# Fitting a nanobody around a histidine on HUE56_10815

A histidine sits on a helix of the bacterial UPF0102 protein HUE56_10815, offering a flat ring to pack against and nitrogens that can give or accept hydrogen bonds. This protein was the target, and the binder was a nanobody modelled over that helix and the neighbouring loops and strand. All structures and binding effects here were predicted by computer, not measured in a laboratory.

Target sequence: MTDLDARRLRAESLGRRAEALCRLSLRLRGYRILASRLRTPMGEIDIVAKRGKTIAIVEVKARGDWDTANEALNARQRGRLARAAHAFLGANPRYAGYVLRFDVMLVTPWAWPRHLVDAWRL

Starting nanobody: QLQLVESGGGLVQAGGSLRLSCTASGSTYSMGWFRQGPGKEREFVAYIYWSNGDTYYADSVKGRFTISRDNAKNTLYLQMNSLKSEDTAVYYCAALTTGRNAKAVWGKGTRVTVSS

Computed backbone of the complex, before any changes:
């Protein structure tokens, strides 16, 4: 196993644990997880969750990535997520009329994830 | 509340063309077309951001279908050329609304049948 392969495997493991903690945090707050790492023809969604009549589209981001992101990349990423969310809802018409909300969950290795509810709007 | 009304569906021979229309009753963030063929899940066809006009297409329709808009009429179009039997479906207009209570909104659909 090369050094690059070991670092990739470690990073993947940390990412899986961070996402698992995000899902746990959401469940403790009363959300039902509808999908994780959902691939749609329009893009991938980290977590899709539901509470009441709200569908939360949740992006899991490292704190550093969040702090250094620029507006052009944010706008492009938000557009992709909107398309992907619409594709999810197209495949799941039972959620017609639900409120669509875009959240971010910030992760660090030493802390519980921070949930930014309604982090941006369409 | 936002309403979407589709029109333009019908029967057409393979290789033919058809134009779908969808009128929205209010402002949208984005609009698009989805379709549902017999025994299949609803699938993405084409999408447009209302503010800047950027467009996206499913691979299966790229080069044959063109999505467009008329902002003054709040109307979305889908020009479908070189139609194939696999394009047979109910076509749904779709929109995302803006703001605090954003929602996905769907039209009732318009049937397109492509005969061989």
């Amino acid at each position: 196993m090369t050094d690059l392969d070991a670092r990739r495997l470690r990073a993947e493991s940390l990412g899986r644990r961070a996402e698992a903690l995000c899902r746990l945090s959401l469940r403790l707050r009363g959300y039902r997880i509808l999908a994780s790492r959902l691939r749609t023809p329009m893009g991938e969604i980290d977590i899709v969750a539901k509470r009441g009549k709200t569908i939360a589209i949740v992006e899991v981001k490292a704190r550093g990535d969040w702090d250094t992101a620029n507006e052009a990349l944010n706008a492009r990423q938000r557009g992709r997520l909107a398309r992907a969310a619409h594709a999810f809802l197209g495949a799941n018409p039972r959620y017609a009329g639900y409120v669509l909300r875009f959240d971010v969950m910030l992760v660090t290795p030493w802390a519980w994830p921070r949930h930014l509810v309604d982090a941006w709007r369409l | 509340q936002l309403q979407l009304v589709e029109s333009g569906g019908g029967l057409v021979q393979a290789g033919g063309s058809l134009r779908l229309s969808c009128t929205a009753s209010g402002s949208t963030y984005s609009m698009g077309w989805f379709r549902q063929g017999p025994g299949k899940e609803r699938e993405f066809v084409a999408y447009i951001y209302w503010s800047n006009g950027d467009t996206y297409y499913a691979d299966s329709v790229k080069g044959r279908f063109t999505i467009s808009r008329d902002n003054a009429k709040n109307t979305l179009y889908l020009q479908m050329n070189s139609l194939k039997s696999e394009d047979t479906a109910v076509y749904y207009c779709a929109a995302l609304t803006t703001g605090r209570n954003a929602k996905a909104v769907w039209g009732k659909g318009t049937r397109v049948t492509v005969s061989s």

Residues are numbered sequentially along each chain, without an antibody numbering scheme, and the histidine is the target's His86. Each step made one substitution in the incumbent, the best design up to that point.

## The tyrosines around the target's Arg83

In the first step, asparagine in place of Tyr56 in the binder was expected to lower affinity sharply. The tyrosine had lain against the target's Arg83 and hydrogen-bonded to it, whereas asparagine touched the target's loop residue Met42 instead. An aromatic ring gives arginine a broad surface to rest on, which a short amide probably could not supply. Tyr56 stayed.

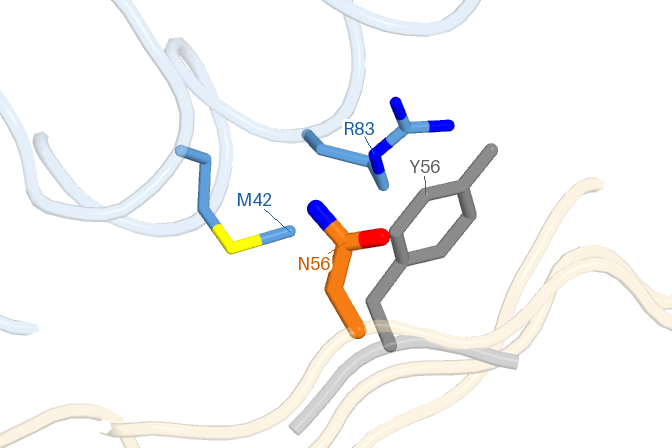
Asparagine (orange) in place of the binder's Tyr56 (gray), with the target's Met42 and Arg83 in blue. Each close-up shows one of several predicted models, with close polar atoms joined by dashes; the text goes by what most predictions agree on, which may be fewer bonds.

Phenylalanine in place of the binder's Tyr47 was worth a look, because it impaired predicted binding. Without the hydroxyl, the ring still met the target's Arg83 and His86, but lost its hydrogen bond to His86 and its contact with Met42. Contacts shifted elsewhere too, and a backbone hydrogen bond between binder Gly99 and target Leu122 disappeared. The hydroxyl may have helped to seat the ring, and the incumbent kept it.

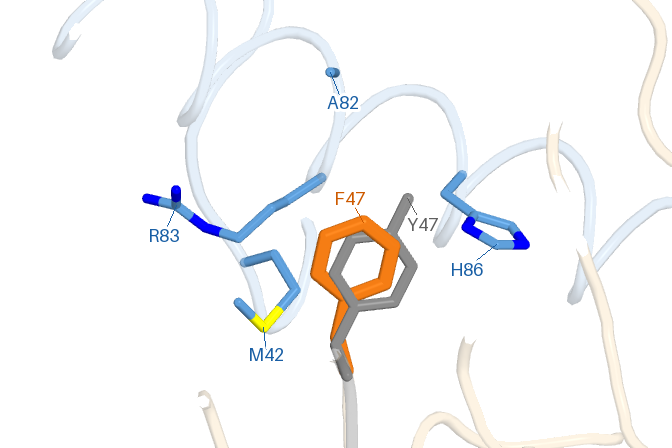
Phenylalanine in place of Tyr47, with the target's Met42, Ala82, Arg83 and His86.

The variant with lysine in place of Tyr56 was predicted to leave the binder far less able to bind. Like asparagine, lysine gave up the target's Arg83 and settled against Met42. A positive charge near arginine may have added to the cost, but the neutral amide had also fared badly, so the likelier common cause was the loss of tyrosine's ring and hydrogen bond.

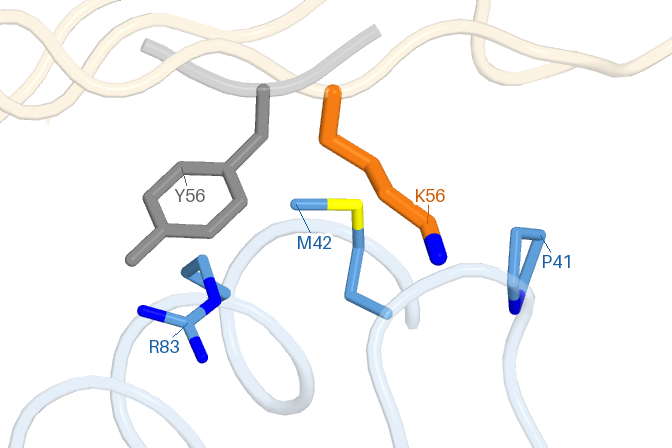
Lysine in place of Tyr56, with the target's Pro41, Met42 and Arg83.

Tryptophan in place of the binder's Tyr47 was expected to lower affinity a great deal. The tyrosine had fitted among the target's Met42, Arg83 and His86, but the variant could not be placed reliably on the target, leaving no new contacts to interpret. The double ring may simply have been too large for that space. The starting design remained the incumbent.

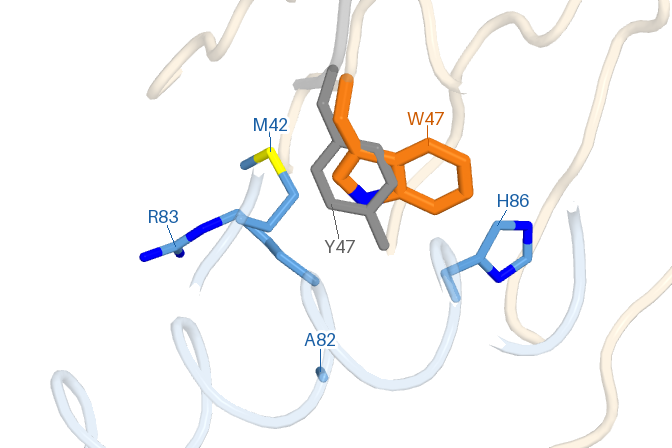
Tryptophan in place of Tyr47, with the target's Met42, Ala82, Arg83 and His86.

Glutamine in place of the binder's Tyr49 deserved a look, because it improved modelled binding. The tyrosine had leaned on the target's Gly79 and Arg83, hydrogen-bonding to the glycine's backbone and to the arginine. Glutamine only grazed Gly79, and the hydrogen bonds from binder Tyr47 to target His86 and from binder Gly99 to target Leu122 also vanished. These losses do not explain the gain, although a bulky ring so close to the helix might have carried a hidden cost. The Gln49 design became the incumbent.

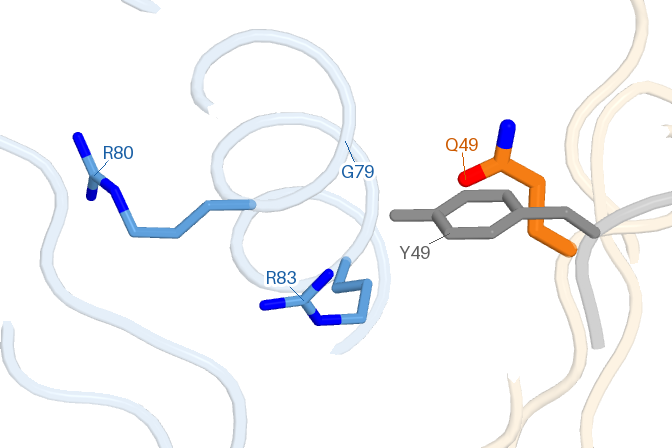
Glutamine in place of Tyr49, with the target's Gly79, Arg80 and Arg83.

## The long binding loop and the target's tail

The variant with isoleucine in place of Thr97, in the nanobody's long third binding loop, was predicted to bind about as well as the incumbent. Threonine had only brushed Leu122, the target's last residue, and isoleucine found no lasting partner. Nearby, binder Arg100 traded packing against target Arg121 for a backbone hydrogen bond. The added hydrocarbon apparently had nothing to cover, and it was not kept.

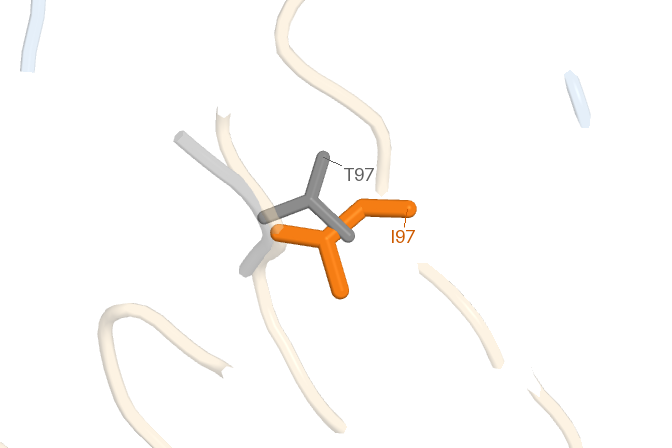
Isoleucine in place of Thr97, with no target residue near enough to be drawn.

Glutamine in place of Gly99 in the binder was expected to leave affinity essentially intact. Glycine had skimmed the target's Arg121 and Leu122, while glutamine held no consistent contact, though binder Ala102 gained one with Leu122 and Arg100 made a backbone hydrogen bond to Arg121. The loop seemed to have room for a side chain here without profiting from it, so Gly99 remained.

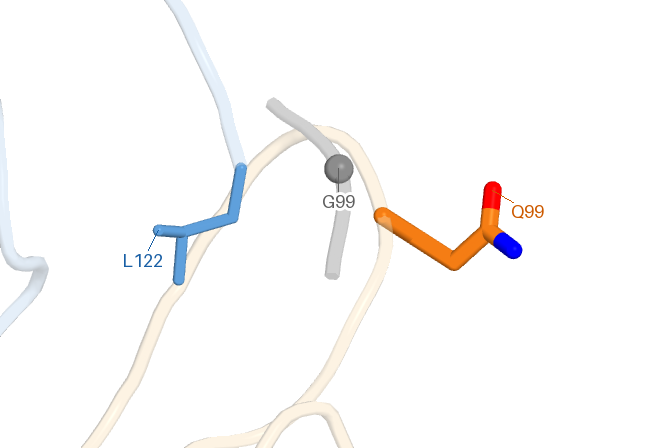
Glutamine in place of Gly99, with the target's Leu122.

## The helix face beside His86

Tyrosine in place of the binder's Ala95 merited attention, because it weakened predicted binding. Despite its size, tyrosine made only the same glancing contact with target His86 as alanine had, and the neighbouring Ala94 even gained a backbone hydrogen bond to that histidine. The contacts do not account for the drop; perhaps the ring crowded the base of the binder's own loop. Alanine stayed.

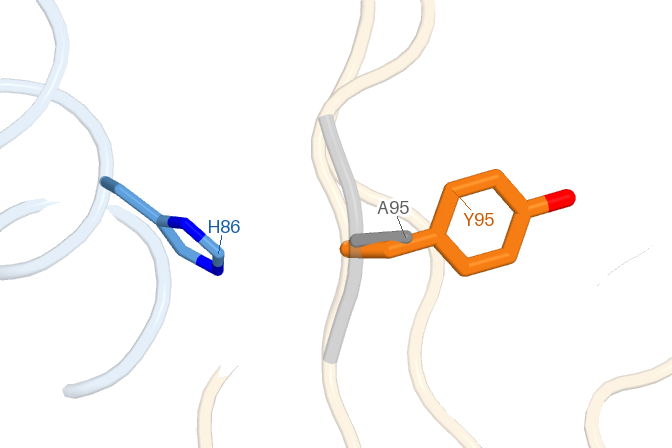
Tyrosine in place of Ala95, with the target's His86.

With methionine in place of Leu96, the binder was computed to be about as able to bind as before. Leucine had nestled among the target's Ala82, His86 and Leu122. Methionine kept these partners and also reached the target's Leu100, but that did not displace the incumbent. Either medium-sized hydrophobic side chain seemed to fill the space adequately.

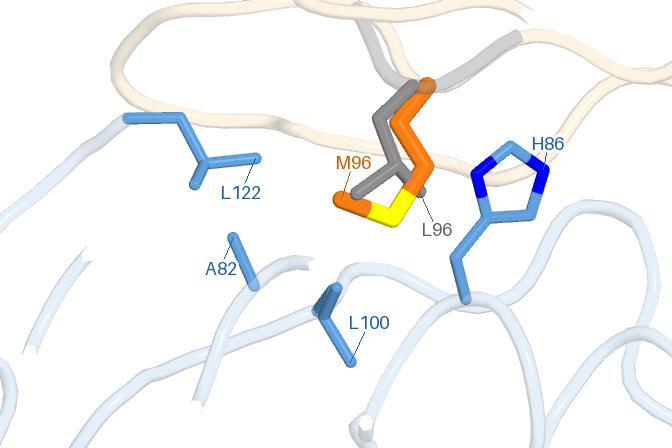
Methionine in place of Leu96, with the target's Ala82, His86, Leu100 and Leu122.

Aspartate in place of Ser30 in the binder was expected to reduce affinity severely. Serine had made only faint contact with the target's His86, yet the variant yielded no trustworthy bound arrangement and was dropped. A carboxylate is costly to strip of water, and one plausible reading is that this spot was too enclosed for a larger, charged group.

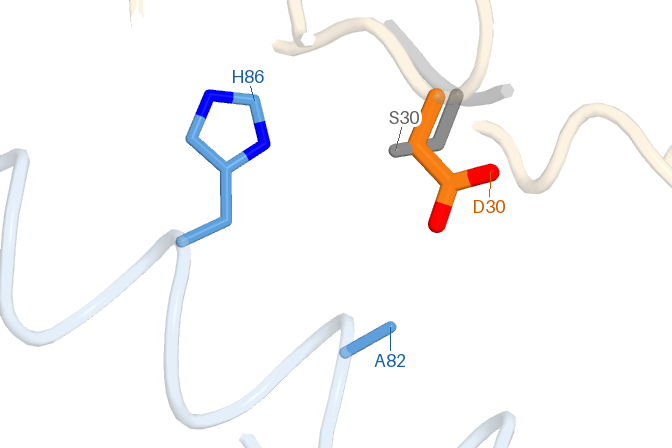
Aspartate in place of Ser30, with the target's Ala82 and His86.

## Along the target's tail and strand

Leucine in place of the binder's Thr97 was worth noting, because it hardly moved predicted binding. Like threonine, it just grazed the target's Leu122, while binder Lys103 lost contact with the target's Val99. Together with the isoleucine result, this suggested that position 97 lay too far out for hydrophobic bulk to help. Threonine was retained.

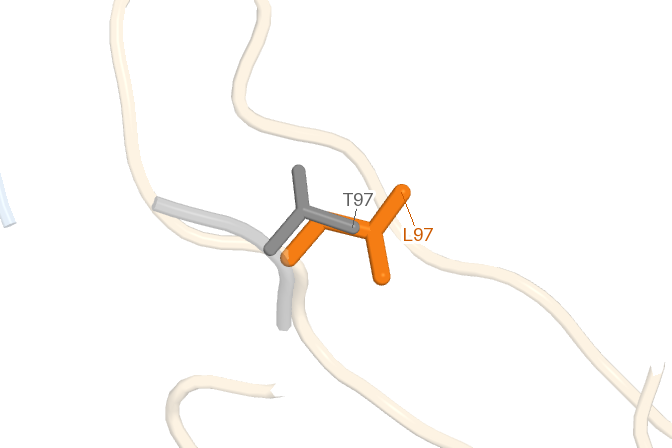
Leucine in place of Thr97, with no target residue close enough to show.

The variant with isoleucine in place of the binder's Asn101 was predicted to be about equally able to bind. Isoleucine rested against Val99 on the target's strand, which asparagine had scarcely reached, while binder Arg100 slipped off target Arg121. The new hydrophobic pairing may have been too exposed to matter, or was offset by that loss. Asn101 stayed.

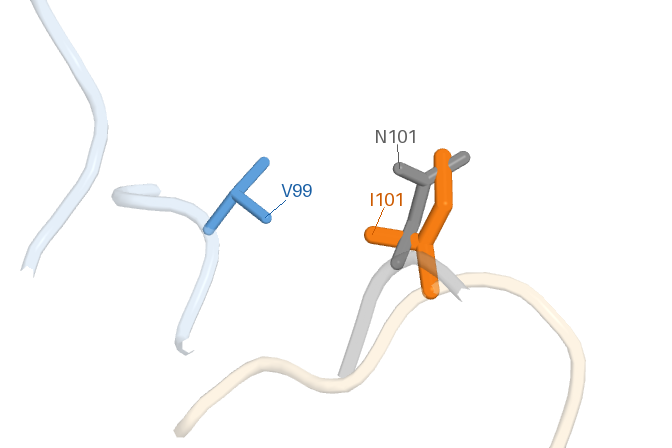
Isoleucine in place of Asn101, with the target's Val99.

Valine in place of Ala104 in the binder was expected to raise affinity. Alanine had touched Leu89 on the target's helix, and valine held that contact while extending to His86. Its extra methyl groups probably filled a gap against the helix, enough to outweigh the contacts lost between binder Leu96 and His86 and between binder Lys103 and target Val99. Val104 joined Gln49 in the incumbent.

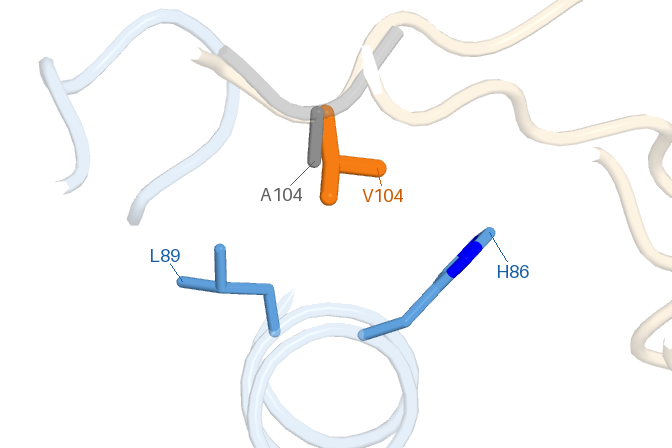
Valine in place of Ala104, with the target's His86 and Leu89.

## Facing the histidine ring

Asparagine in place of the binder's Ala94 was worth a look, because it strengthened computed binding. Alanine had merely sat against the target's His86, whereas asparagine hydrogen-bonded to it. A small amide can donate or accept such a bond, which makes it a natural partner for histidine.

The surroundings adjusted as well. In the binder, Leu96 returned to His86 and left the target's Ala82, Trp106 met the target's Pro93, and Val104 gave up His86 while gaining a backbone hydrogen bond with the target's Gly97. The benefit may therefore have come from both the new polar contact and a resettled loop. Asn94 was carried forward.

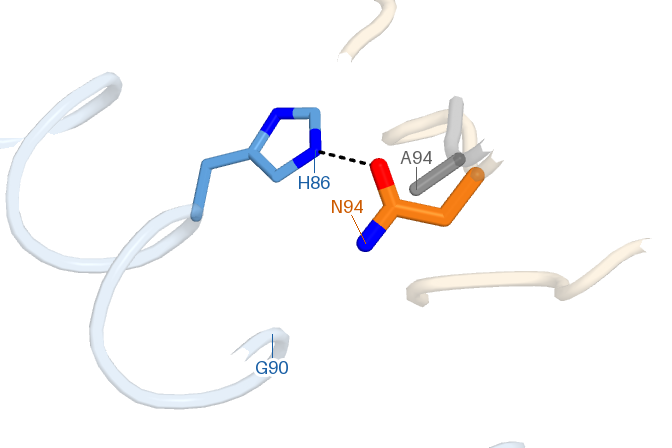
Asparagine in place of Ala94, with the target's His86 and Gly90.

Histidine in place of the new Asn94 was predicted to leave the binder less able to bind. It kept a hydrogen bond to the target's His86 and added packing against it, but binder Phe34 moved off His86 and onto the target's Ala87 and Ala91. The larger side chain seemed to win its contact at a neighbour's expense, and asparagine held the position.

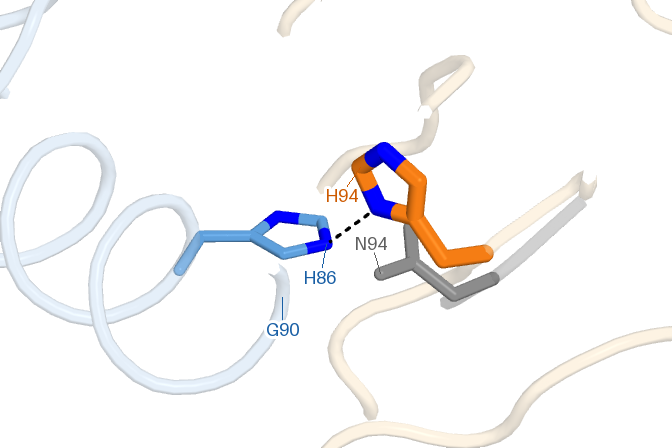
Histidine in place of Asn94, with the target's His86 and Gly90.

## From the helix to the tail

Aspartate in place of Tyr29 in the binder was expected to lower affinity. The tyrosine had bridged the target's Ala82 on the helix and Leu122 at the tail. Aspartate reached only Leu122, and binder Phe34 again lost His86. A short, charged side chain was probably a poor cover for this nonpolar patch, so Tyr29 stayed.

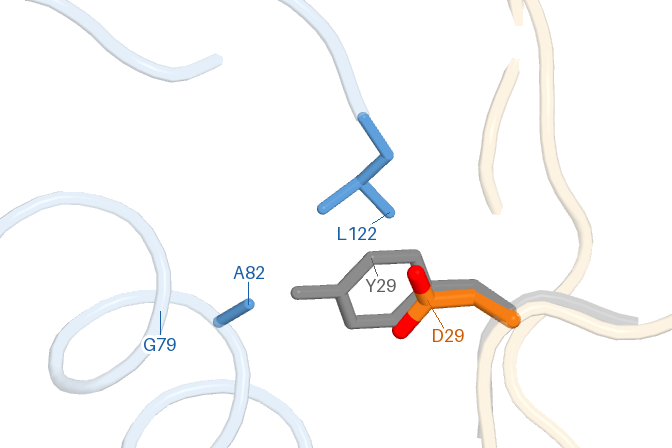
Aspartate in place of Tyr29, with the target's Gly79, Ala82 and Leu122.

Alanine in place of the binder's Ser30 deserved attention, because it left modelled binding about where it was. In this incumbent the serine hydrogen-bonded to the target's His86, while alanine made only slight contact. That bond apparently contributed little on balance. Set beside the aspartate result from an earlier incumbent, this suggested that being small and uncharged mattered more than having a hydroxyl. Serine was kept.

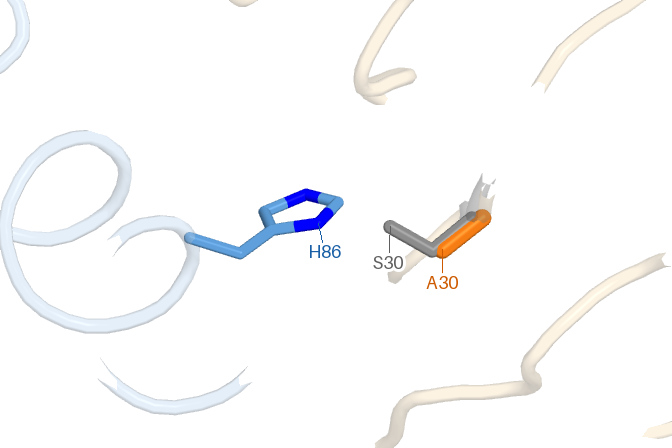
Alanine in place of Ser30, with the target's His86.

The variant with threonine in place of the binder's Arg100 was predicted to bind about as well as the incumbent. The arginine had lain against the target's Arg121, bringing like charges together. Threonine removed that pairing, kept the packing and added a hydrogen bond, so the contacts alone would have suggested a gain. Water may have damped both the repulsion and the new bond at this edge of the site. The substitution was not adopted.

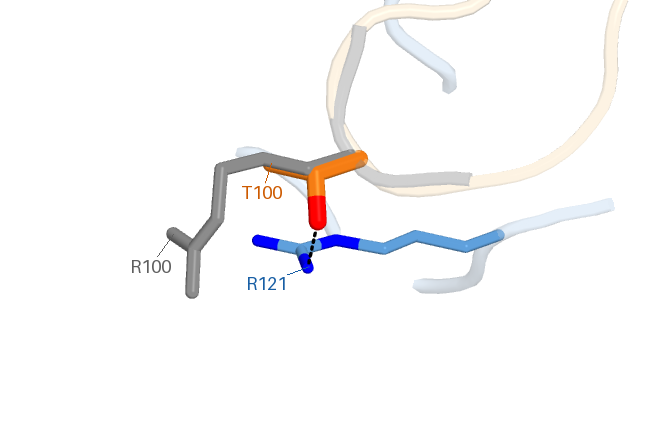
Threonine in place of Arg100, with the target's Arg121.

## The interface as a whole

The best design carried glutamine in place of Tyr49, asparagine in place of Ala94 and valine in place of Ala104. It was predicted to bind far better than the starting nanobody, and its interface was modelled with confidence.

Final nanobody: QLQLVESGGGLVQAGGSLRLSCTASGSTYSMGWFRQGPGKEREFVAYIQWSNGDTYYADSVKGRFTISRDNAKNTLYLQMNSLKSEDTAVYYCNALTTGRNAKVVWGKGTRVTVSS

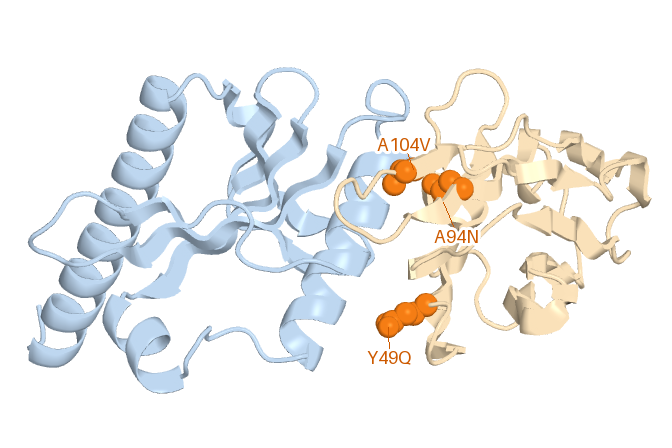
The final complex, with the target in pale blue, the binder in pale orange and the side chains that differ from the start as orange spheres.

The predictions favored a binder that surrounded the target's His86 without crowding it. On the binder, that meant a compact hydrogen-bonding amide at 94, a small uncharged residue at 30, leucine or methionine at 96, and valine at 104 against the target's Leu89. Binder Phe34 and Trp106 also lined the helix but were never varied, and the backbones of binder residues 102 and 104 bonded to the target's Leu100 and Gly97.

Tyrosine was favored at binder position 56 against the target's Arg83, at 47 among Met42, Arg83 and His86, and at 29 across Ala82 and Leu122. At 49, glutamine was preferred despite making less contact. Binder positions 97, 99, 100 and 101 tolerated the substitutions tried, with no predicted benefit. The predictions argued against aspartate at 29 or 30, asparagine or lysine at 56, phenylalanine or tryptophan at 47, and bulky rings at 94 or 95.